Interviewer: The starting design is an antibody Fv against a DUF4258 domain-containing protein from a Candidatus Pacearchaeota archaeon.

Target: MKIILTQHVKEQMEERGISEDEIINTIKYPENTRKIDELYYAQKKTAQGTIEVVYEKQSYIKVITVYPL

Starting design: VH: QVQLQESGPGLVKPSETLSLTCTVSGGSIDIHPWSWIRQPPGKGLEWIGYILNPEYTKYNPSLKSRVTISVDTAKNQFSLNLNSVTAADTAVYYCARLDIRVNSSGVYTFVMDVWGQGTPVTVSS VL: DIVMTQSPLSLPVTPGEPASMSCRSSQSLVDSEGNTYLDWYLQKPGQSPQLLIYLVSNRASGVSDRFSGSGSGTNFTLKISRVEAEDVGVYYCMQLLQLPRTFGPGTKVDIK

Computed backbone of the complex, before any changes:
Amino acid sequence: MKIILTQHVKEQMEERGISEDEIINTIKYPENTRKIDELYYAQKKTAQGTIEVVYEKQSYIKVITVYPL
Amino acid sequence: QVQLQESGPGLVKPSETLSLTCTVSGGSIDIHPWSWIRQPPGKGLEWIGYILNPEYTKYNPSLKSRVTISVDTAKNQFSLNLNSVTAADTAVYYCARLDIRVNSSGVYTFVMDVWGQGTPVTVSS
Amino acid sequence: DIVMTQSPLSLPVTPGEPASMSCRSSQSLVDSEGNTYLDWYLQKPGQSPQLLIYLVSNRASGVSDRFSGSGSGTNFTLKISRVEAEDVGVYYCMQLLQLPRTFGPGTKVDIK
Repeated sequence: MKIILTQHVKEQMEERGISEDEIINTIKYPENTRKIDELYYAQKKTAQGTIEVVYEKQSYIKVITVYPL
Repeated sequence: QVQLQESGPGLVKPSETLSLTCTVSGGSIDIHPWSWIRQPPGKGLEWIGYILNPEYTKYNPSLKSRVTISVDTAKNQFSLNLNSVTAADTAVYYCARLDIRVNSSGVYTFVMDVWGQGTPVTVSS
Repeated sequence: DIVMTQSPLSLPVTPGEPASMSCRSSQSLVDSEGNTYLDWYLQKPGQSPQLLIYLVSNRASGVSDRFSGSGSGTNFTLKISRVEAEDVGVYYCMQLLQLPRTFGPGTKVDIK
């Protein structure tokens, strides 16, 4: 499954201290996932706290935003 | 209390660009998706699109080649640009806030819970 | 695009009486998890639209319990148990199962 990170998300990752591996693991192995209309909101606890990854799912996964909870 | 107000020229010449701004007061633009909707005279509602963040927008395919929705967080505003207008683009244009609702079964959705008052736009030479 | 239709297009009502209107979609509004995506908006004369019902049957904040929504698949109903003068306006259903969001043509409710 191809996962795409936009420049906006890459800026959020650096600003918020969230790694690509944490995003990928949250999408692949979430502790909680909810769908809001066409968007998916996945959550996973990391060493630095719980993060939420928002993504769109098509033939690939486009990560839209990521933030700590 | 969050309020939305559309602004922009009420008359636009054919082939030109329609530019509208929605000013958000009483709340932050950062934490919601935002939408534009229009209503031709005497007709029903047409969804134009929404913006979640500067790199994530969704547009009605009927308008996709001509429409841009953008956000200006410093001014607490979001905007609509519609290129190459014709008489068919004459309508009242509404901006709206999207917000999350959940039903008793735990299903989530975005609703358009706050709307602007609407701004009439006529496309005429 | 999912085409939404509504009937009747014009609904004359008598205050104190019940009223009912239909909304139909060109395809099922049910997603792969069994959830149904249909909202109702009311546009009172001279006003912008306002949310009335979300996810088929859930009243928005401040909406009277005289309003109820129901339905499944492609067939949806909005009911007003006792019509009041402030209920006058155009009632739009909207599907949000997929993009673009599409509205029905509206049912215009007016006092006889």

How does it sit?

Designer: Numbering sequentially along each chain, heavy-chain CDR-H2 lies against the target's H8, L39, E56 and I64, while CDR-H3 covers its strand around I36. The light chain adds salt bridges to the target's K35, D37 and E38. Every structure and binding outcome here is computed, not measured.

Interviewer: The first round is heavy-chain F110L, in CDR-H3. The phenylalanine rests on the target's I36 and D37, its backbone hydrogen-bonding to D37. Does this help or harm predicted binding?

Designer: It harms it. Leucine only grazes those residues, probably lacking the ring's broad face.

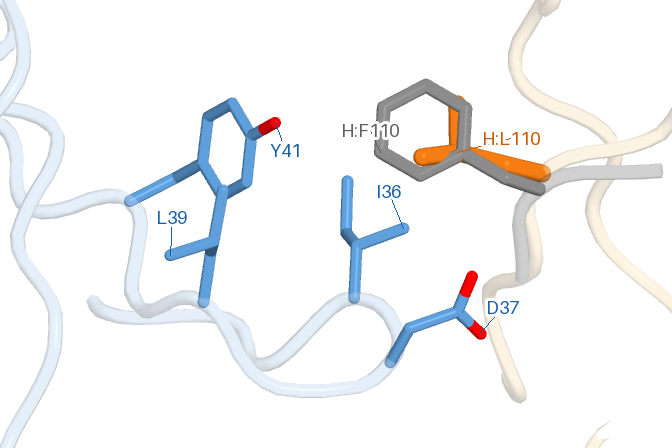
Heavy-chain F110L near the target's I36 and D37, with the old side chain gray, the new orange and target residues blue. Here and below, any dashes link polar atoms that lie close in one sampled model; the description keeps to bonds found in a majority of the models.

Interviewer: Heavy-chain W34L replaces a CDR-H1 tryptophan with no steady target contact. Is the binder predicted to become less sticky?

Designer: No, stickier, and this becomes the working design. Leucine makes no steady contact either, so any benefit is presumably indirect.

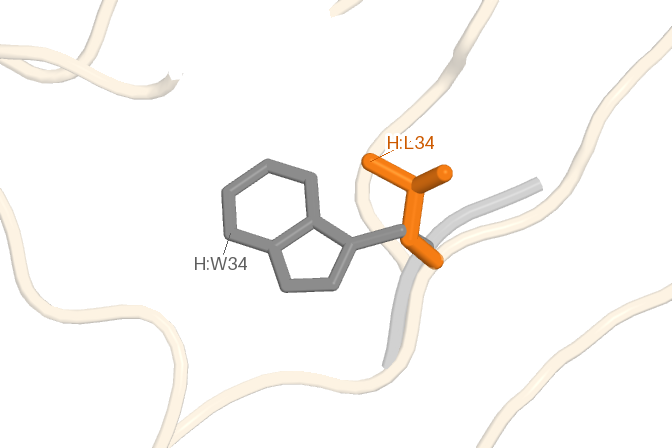
Heavy-chain W34L, with no target residue close enough to draw.

Interviewer: Take heavy-chain F110N, where the ring meets the target's I36 and the backbone bonds to D37. Does predicted binding rise?

Designer: No, it falls. Asparagine keeps the backbone bond but loses I36, suggesting that the nonpolar packing matters.

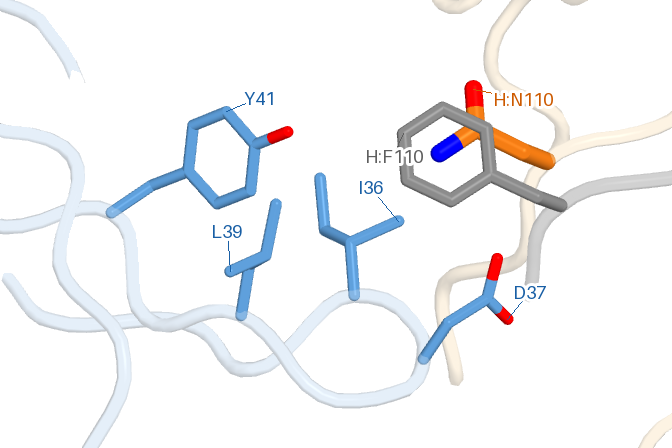
Heavy-chain F110N beside the target's I36 and D37.

Interviewer: Light-chain R101, in CDR-L3, forms salt bridges with the target's D37 and E38. Would R101K make a poorer predicted binder?

Designer: Yes, a poorer one. Lysine just brushes D37. It keeps the charge, but arginine's wide guanidinium group seems better able to span two acids.

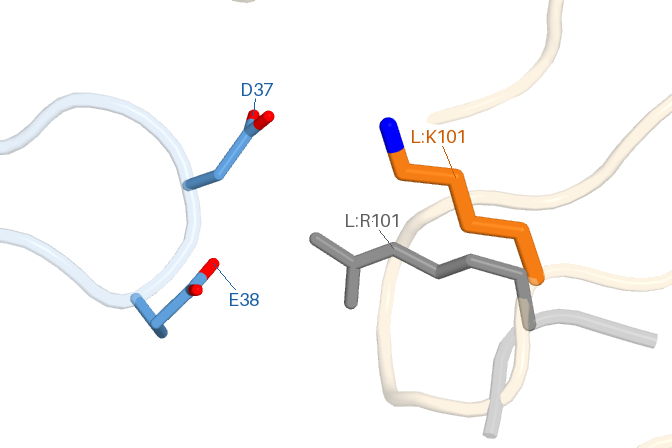
Light-chain R101K with the target's D37 and E38.

Interviewer: Heavy-chain Y56, in CDR-H2, lies against the target's L39, E56, K62 and I64, hydrogen-bonding to E56. Is Y56R predicted to be beneficial, detrimental or neutral?

Designer: Strongly detrimental. No reliable pose emerges, so the new contacts are unknown. The aromatic ring may be an anchor on this partly hydrophobic surface.

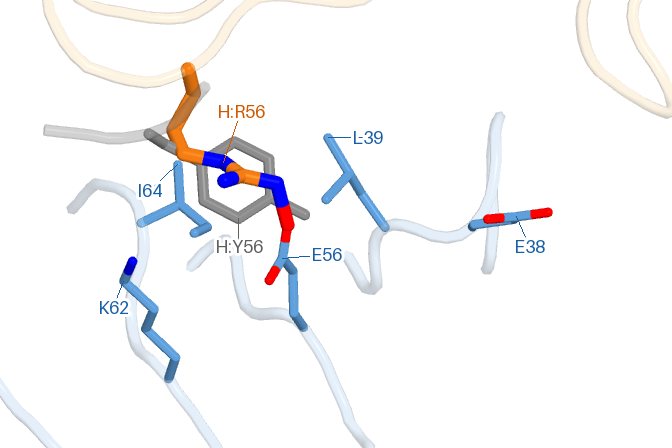
Heavy-chain Y56R with the target's L39, E56, K62 and I64.

Interviewer: Nearby, heavy-chain L52 touches the target's I64. Does L52K help or harm in the prediction?

Designer: It harms greatly. Lysine meets the target's L39 and pairs with E38, while light-chain R101 loses its bridge to that acid. The new charge may compete with an existing partner.

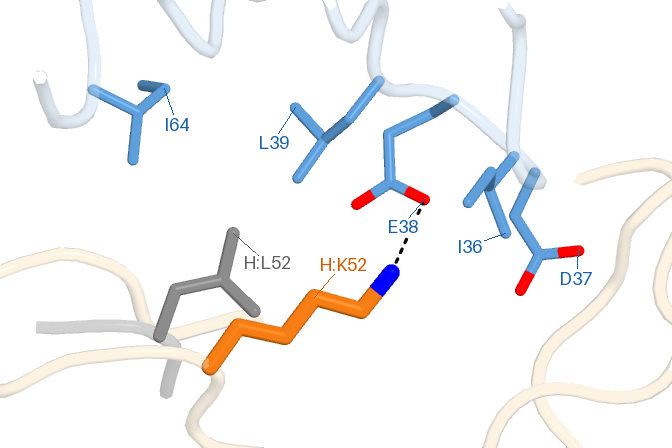
Heavy-chain L52K near the target's E38, L39 and I64.

Interviewer: Light-chain R101Y replaces the arginine bridging the target's D37 and E38. Does modelled stickiness drop?

Designer: Yes, it drops. Tyrosine hydrogen-bonds to D37, but being uncharged it cannot form salt bridges. Despite gains elsewhere, heavy-chain Y50, T109 and F110 lose their hydrogen bonds to those acids, so the arginine may steady the whole region.

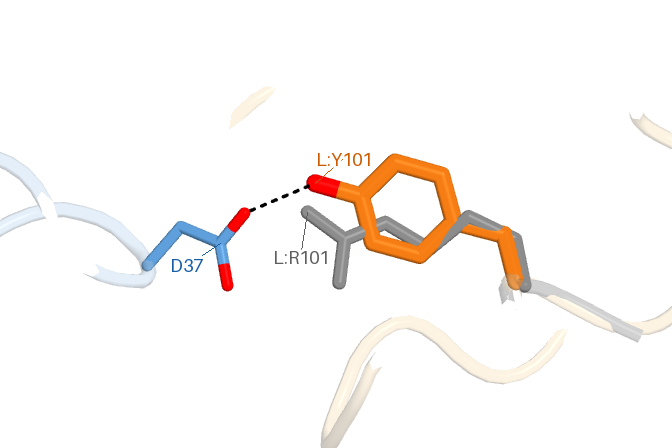
Light-chain R101Y by the target's D37, with the old binder laid onto the new pose.

Interviewer: Heavy-chain F110I revisits the ring on the target's I36, with its backbone bond to D37. Does computed binding rise?

Designer: No, it falls sharply. Isoleucine still reaches I36, but both this position and heavy-chain T109 lose their bonds to D37. Branching close to the backbone may distort the loop.

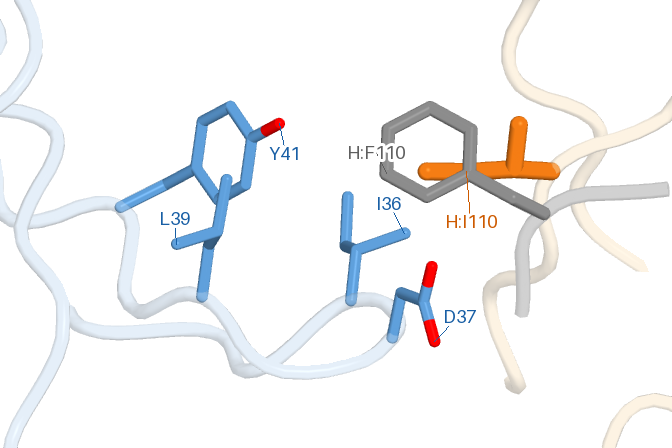
Heavy-chain F110I beside the target's I36 and D37.

Interviewer: Light-chain L99, in CDR-L3, only skims the target's E38. With L99R, should we expect a poorer binder?

Designer: Yes, a poorer one is predicted. Arginine lies against the target's E38 and forms salt bridges with both E38 and E56, so the contacts don't explain the decline.

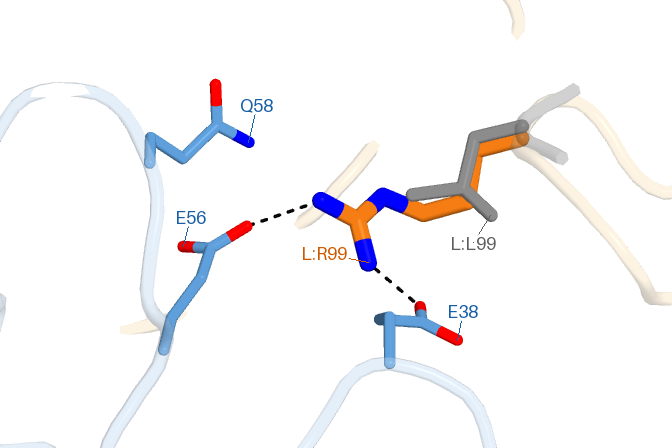
Light-chain L99R near the target's E38, E56 and Q58.

Interviewer: Heavy-chain P54, in CDR-H2, rests against the target's helical H8. Which predicted label fits P54T: beneficial, detrimental or neutral?

Designer: Neutral, so it isn't kept. Threonine makes no steady contact and heavy-chain L52 and N53 lose contacts, though heavy-chain E55 gains a hydrogen bond to the target's H8. The loop seems to tolerate rearrangement.

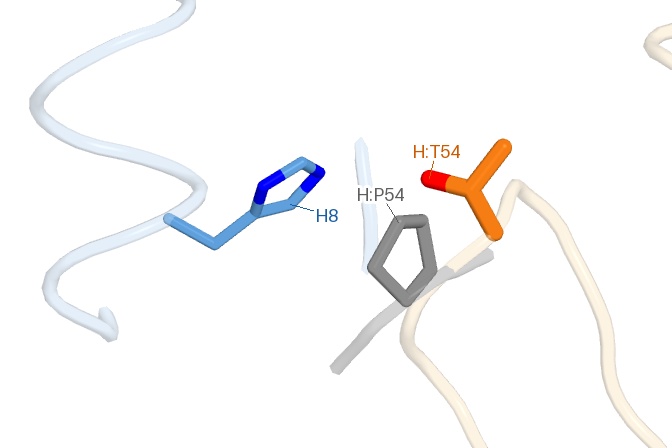
Heavy-chain P54T by the target's H8, with the old binder laid onto the new pose.

Interviewer: And heavy-chain P54K, replacing that same proline on the target's H8? Is it predicted to help or harm?

Designer: It helps, and joins W34L in the working design. Lysine keeps the H8 contact, and heavy-chain N53 gains hydrogen bonds to the target's H8, Q12 and T65, although heavy-chain E55 loses one. Since threonine brings no gain, lysine's length or charge probably matters beyond simply removing proline.

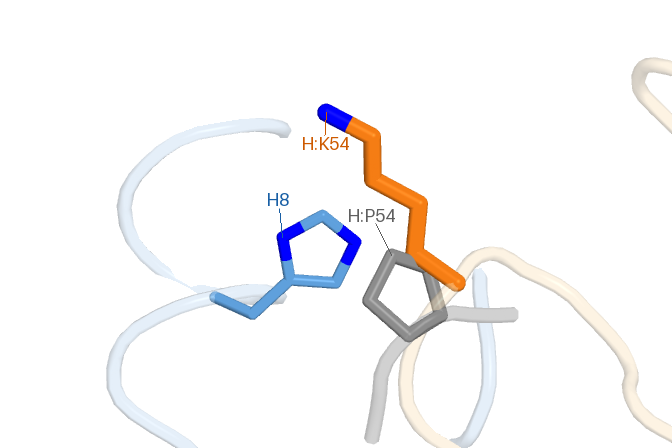
Heavy-chain P54K against the target's H8.

Interviewer: Heavy-chain F110 now touches the target's I36, D37 and Y41, keeping its backbone bond. Does F110Y make the modelled binder less sticky?

Designer: Yes, less sticky. Tyrosine retains I36 and the backbone bond and hydrogen-bonds to Y41, but no longer packs against D37 or Y41. Accommodating the hydroxyl may displace the ring.

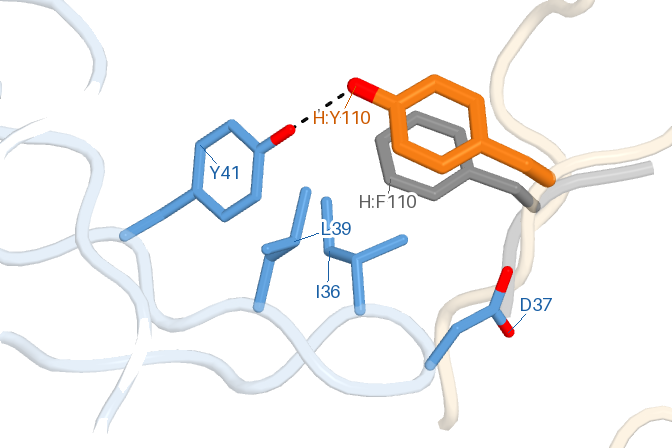
Heavy-chain F110Y with the target's I36, D37 and Y41.

Interviewer: Heavy-chain Y50, in CDR-H2, touches and hydrogen-bonds to the target's E38. Does predicted binding rise after Y50L?

Designer: Yes, it rises, and the working design takes this substitution too. Leucine has no steady target contact, and heavy-chain N53 loses its new bonds. However, heavy-chain E55 gains a salt bridge and backbone bond to the target's K62, plus packing against I64. Perhaps the smaller residue lets the loop settle differently.

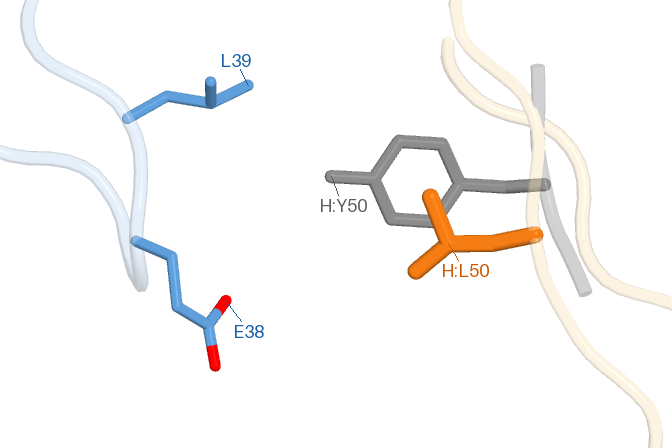
Heavy-chain Y50L near the target's E38 and L39.

Interviewer: Light-chain V30, in CDR-L1, has no lasting target contact. Would V30L give a poorer predicted binder?

Designer: No, one about as good, and valine stays. Leucine likewise stays clear of the target.

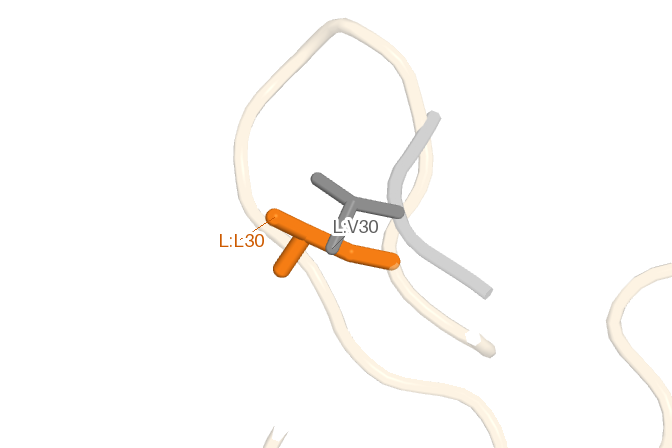
Light-chain V30L, with no target residue near enough to show.

Interviewer: Light-chain R101K returns on this working design, where arginine still bridges the target's D37 and E38. Is the prediction beneficial, detrimental or neutral?

Designer: Detrimental. Lysine again only grazes D37, and light-chain L99 loses its contact with E38. Charge alone appears insufficient.

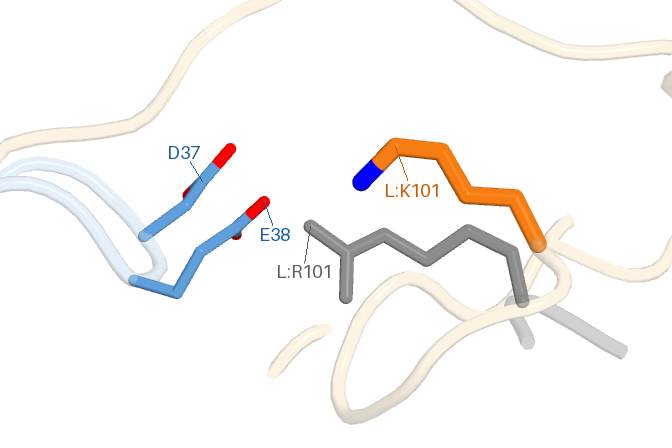
Light-chain R101K beside the target's D37 and E38.

Interviewer: Light-chain E33K reverses a CDR-L1 charge with no steady target partner. Does it help or harm computed binding?

Designer: Neither, really, so it isn't adopted. Lysine finds no partner either, which probably explains the indifference.

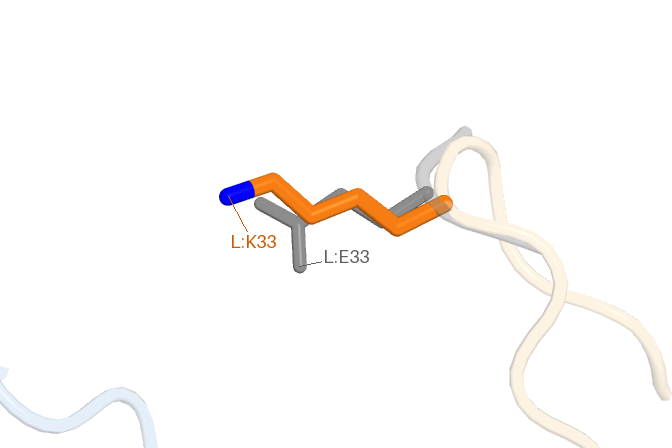
Light-chain E33K, with no target residue within drawing range.

Interviewer: Heavy-chain F110Y comes up again, now alongside Y50L. Phenylalanine packs against the target's I36 and D37 and keeps its backbone bond. Does predicted stickiness fall?

Designer: Yes, by a lot. Tyrosine again trades D37 packing for a hydrogen bond to the target's Y41. Despite some gains elsewhere, heavy-chain N53, K54 and E55 lose contacts with the target's I64, H8 and T6, respectively. A small misfit here may shift the wider interface.

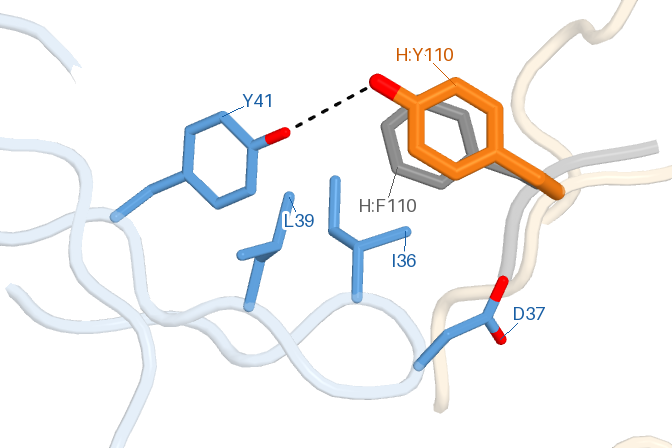
Heavy-chain F110Y among the target's I36, D37 and Y41.

Interviewer: Which design comes out best overall?

Designer: The one carrying heavy-chain W34L, Y50L and P54K. It is predicted to bind far better than the start, with moderate confidence in the modelled interface.

Final design: VH: QVQLQESGPGLVKPSETLSLTCTVSGGSIDIHPLSWIRQPPGKGLEWIGLILNKEYTKYNPSLKSRVTISVDTAKNQFSLNLNSVTAADTAVYYCARLDIRVNSSGVYTFVMDVWGQGTPVTVSS VL: DIVMTQSPLSLPVTPGEPASMSCRSSQSLVDSEGNTYLDWYLQKPGQSPQLLIYLVSNRASGVSDRFSGSGSGTNFTLKISRVEAEDVGVYYCMQLLQLPRTFGPGTKVDIK

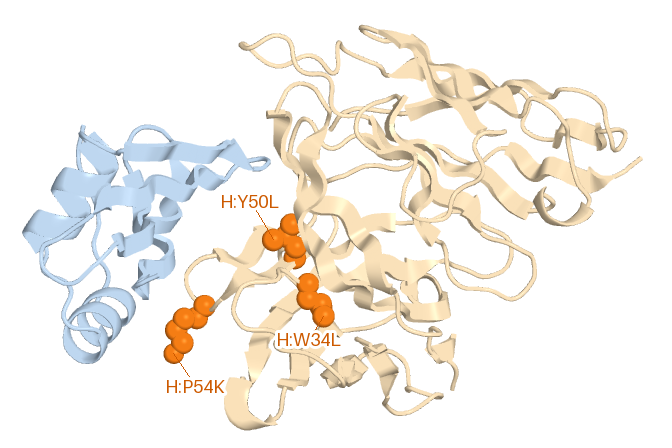
The final complex, with the target pale blue, the binder pale orange and the side chains that differ from the start as orange spheres.

Interviewer: So what does this target want from a binder?

Designer: The predictions favor phenylalanine at heavy-chain 110 against the target's I36 and D37, arginine at light-chain 101 spanning its D37 and E38, and tyrosine at heavy-chain 56 over its L39, E56 and I64. Heavy-chain I100 and Y108 add packing on the target's I36, while heavy-chain E55 and K58 pair with its K62 and E56, though those four are never varied.

They also favor lysine at heavy-chain 54, against the target's H8, and leucine at heavy-chain 34 and 50, neither in steady contact with the target. They argue against even conservative swaps at heavy-chain 110 and light-chain 101, and against adding positive charge at heavy-chain 52 or 56 or light-chain 99, however inviting the target's nearby acids look.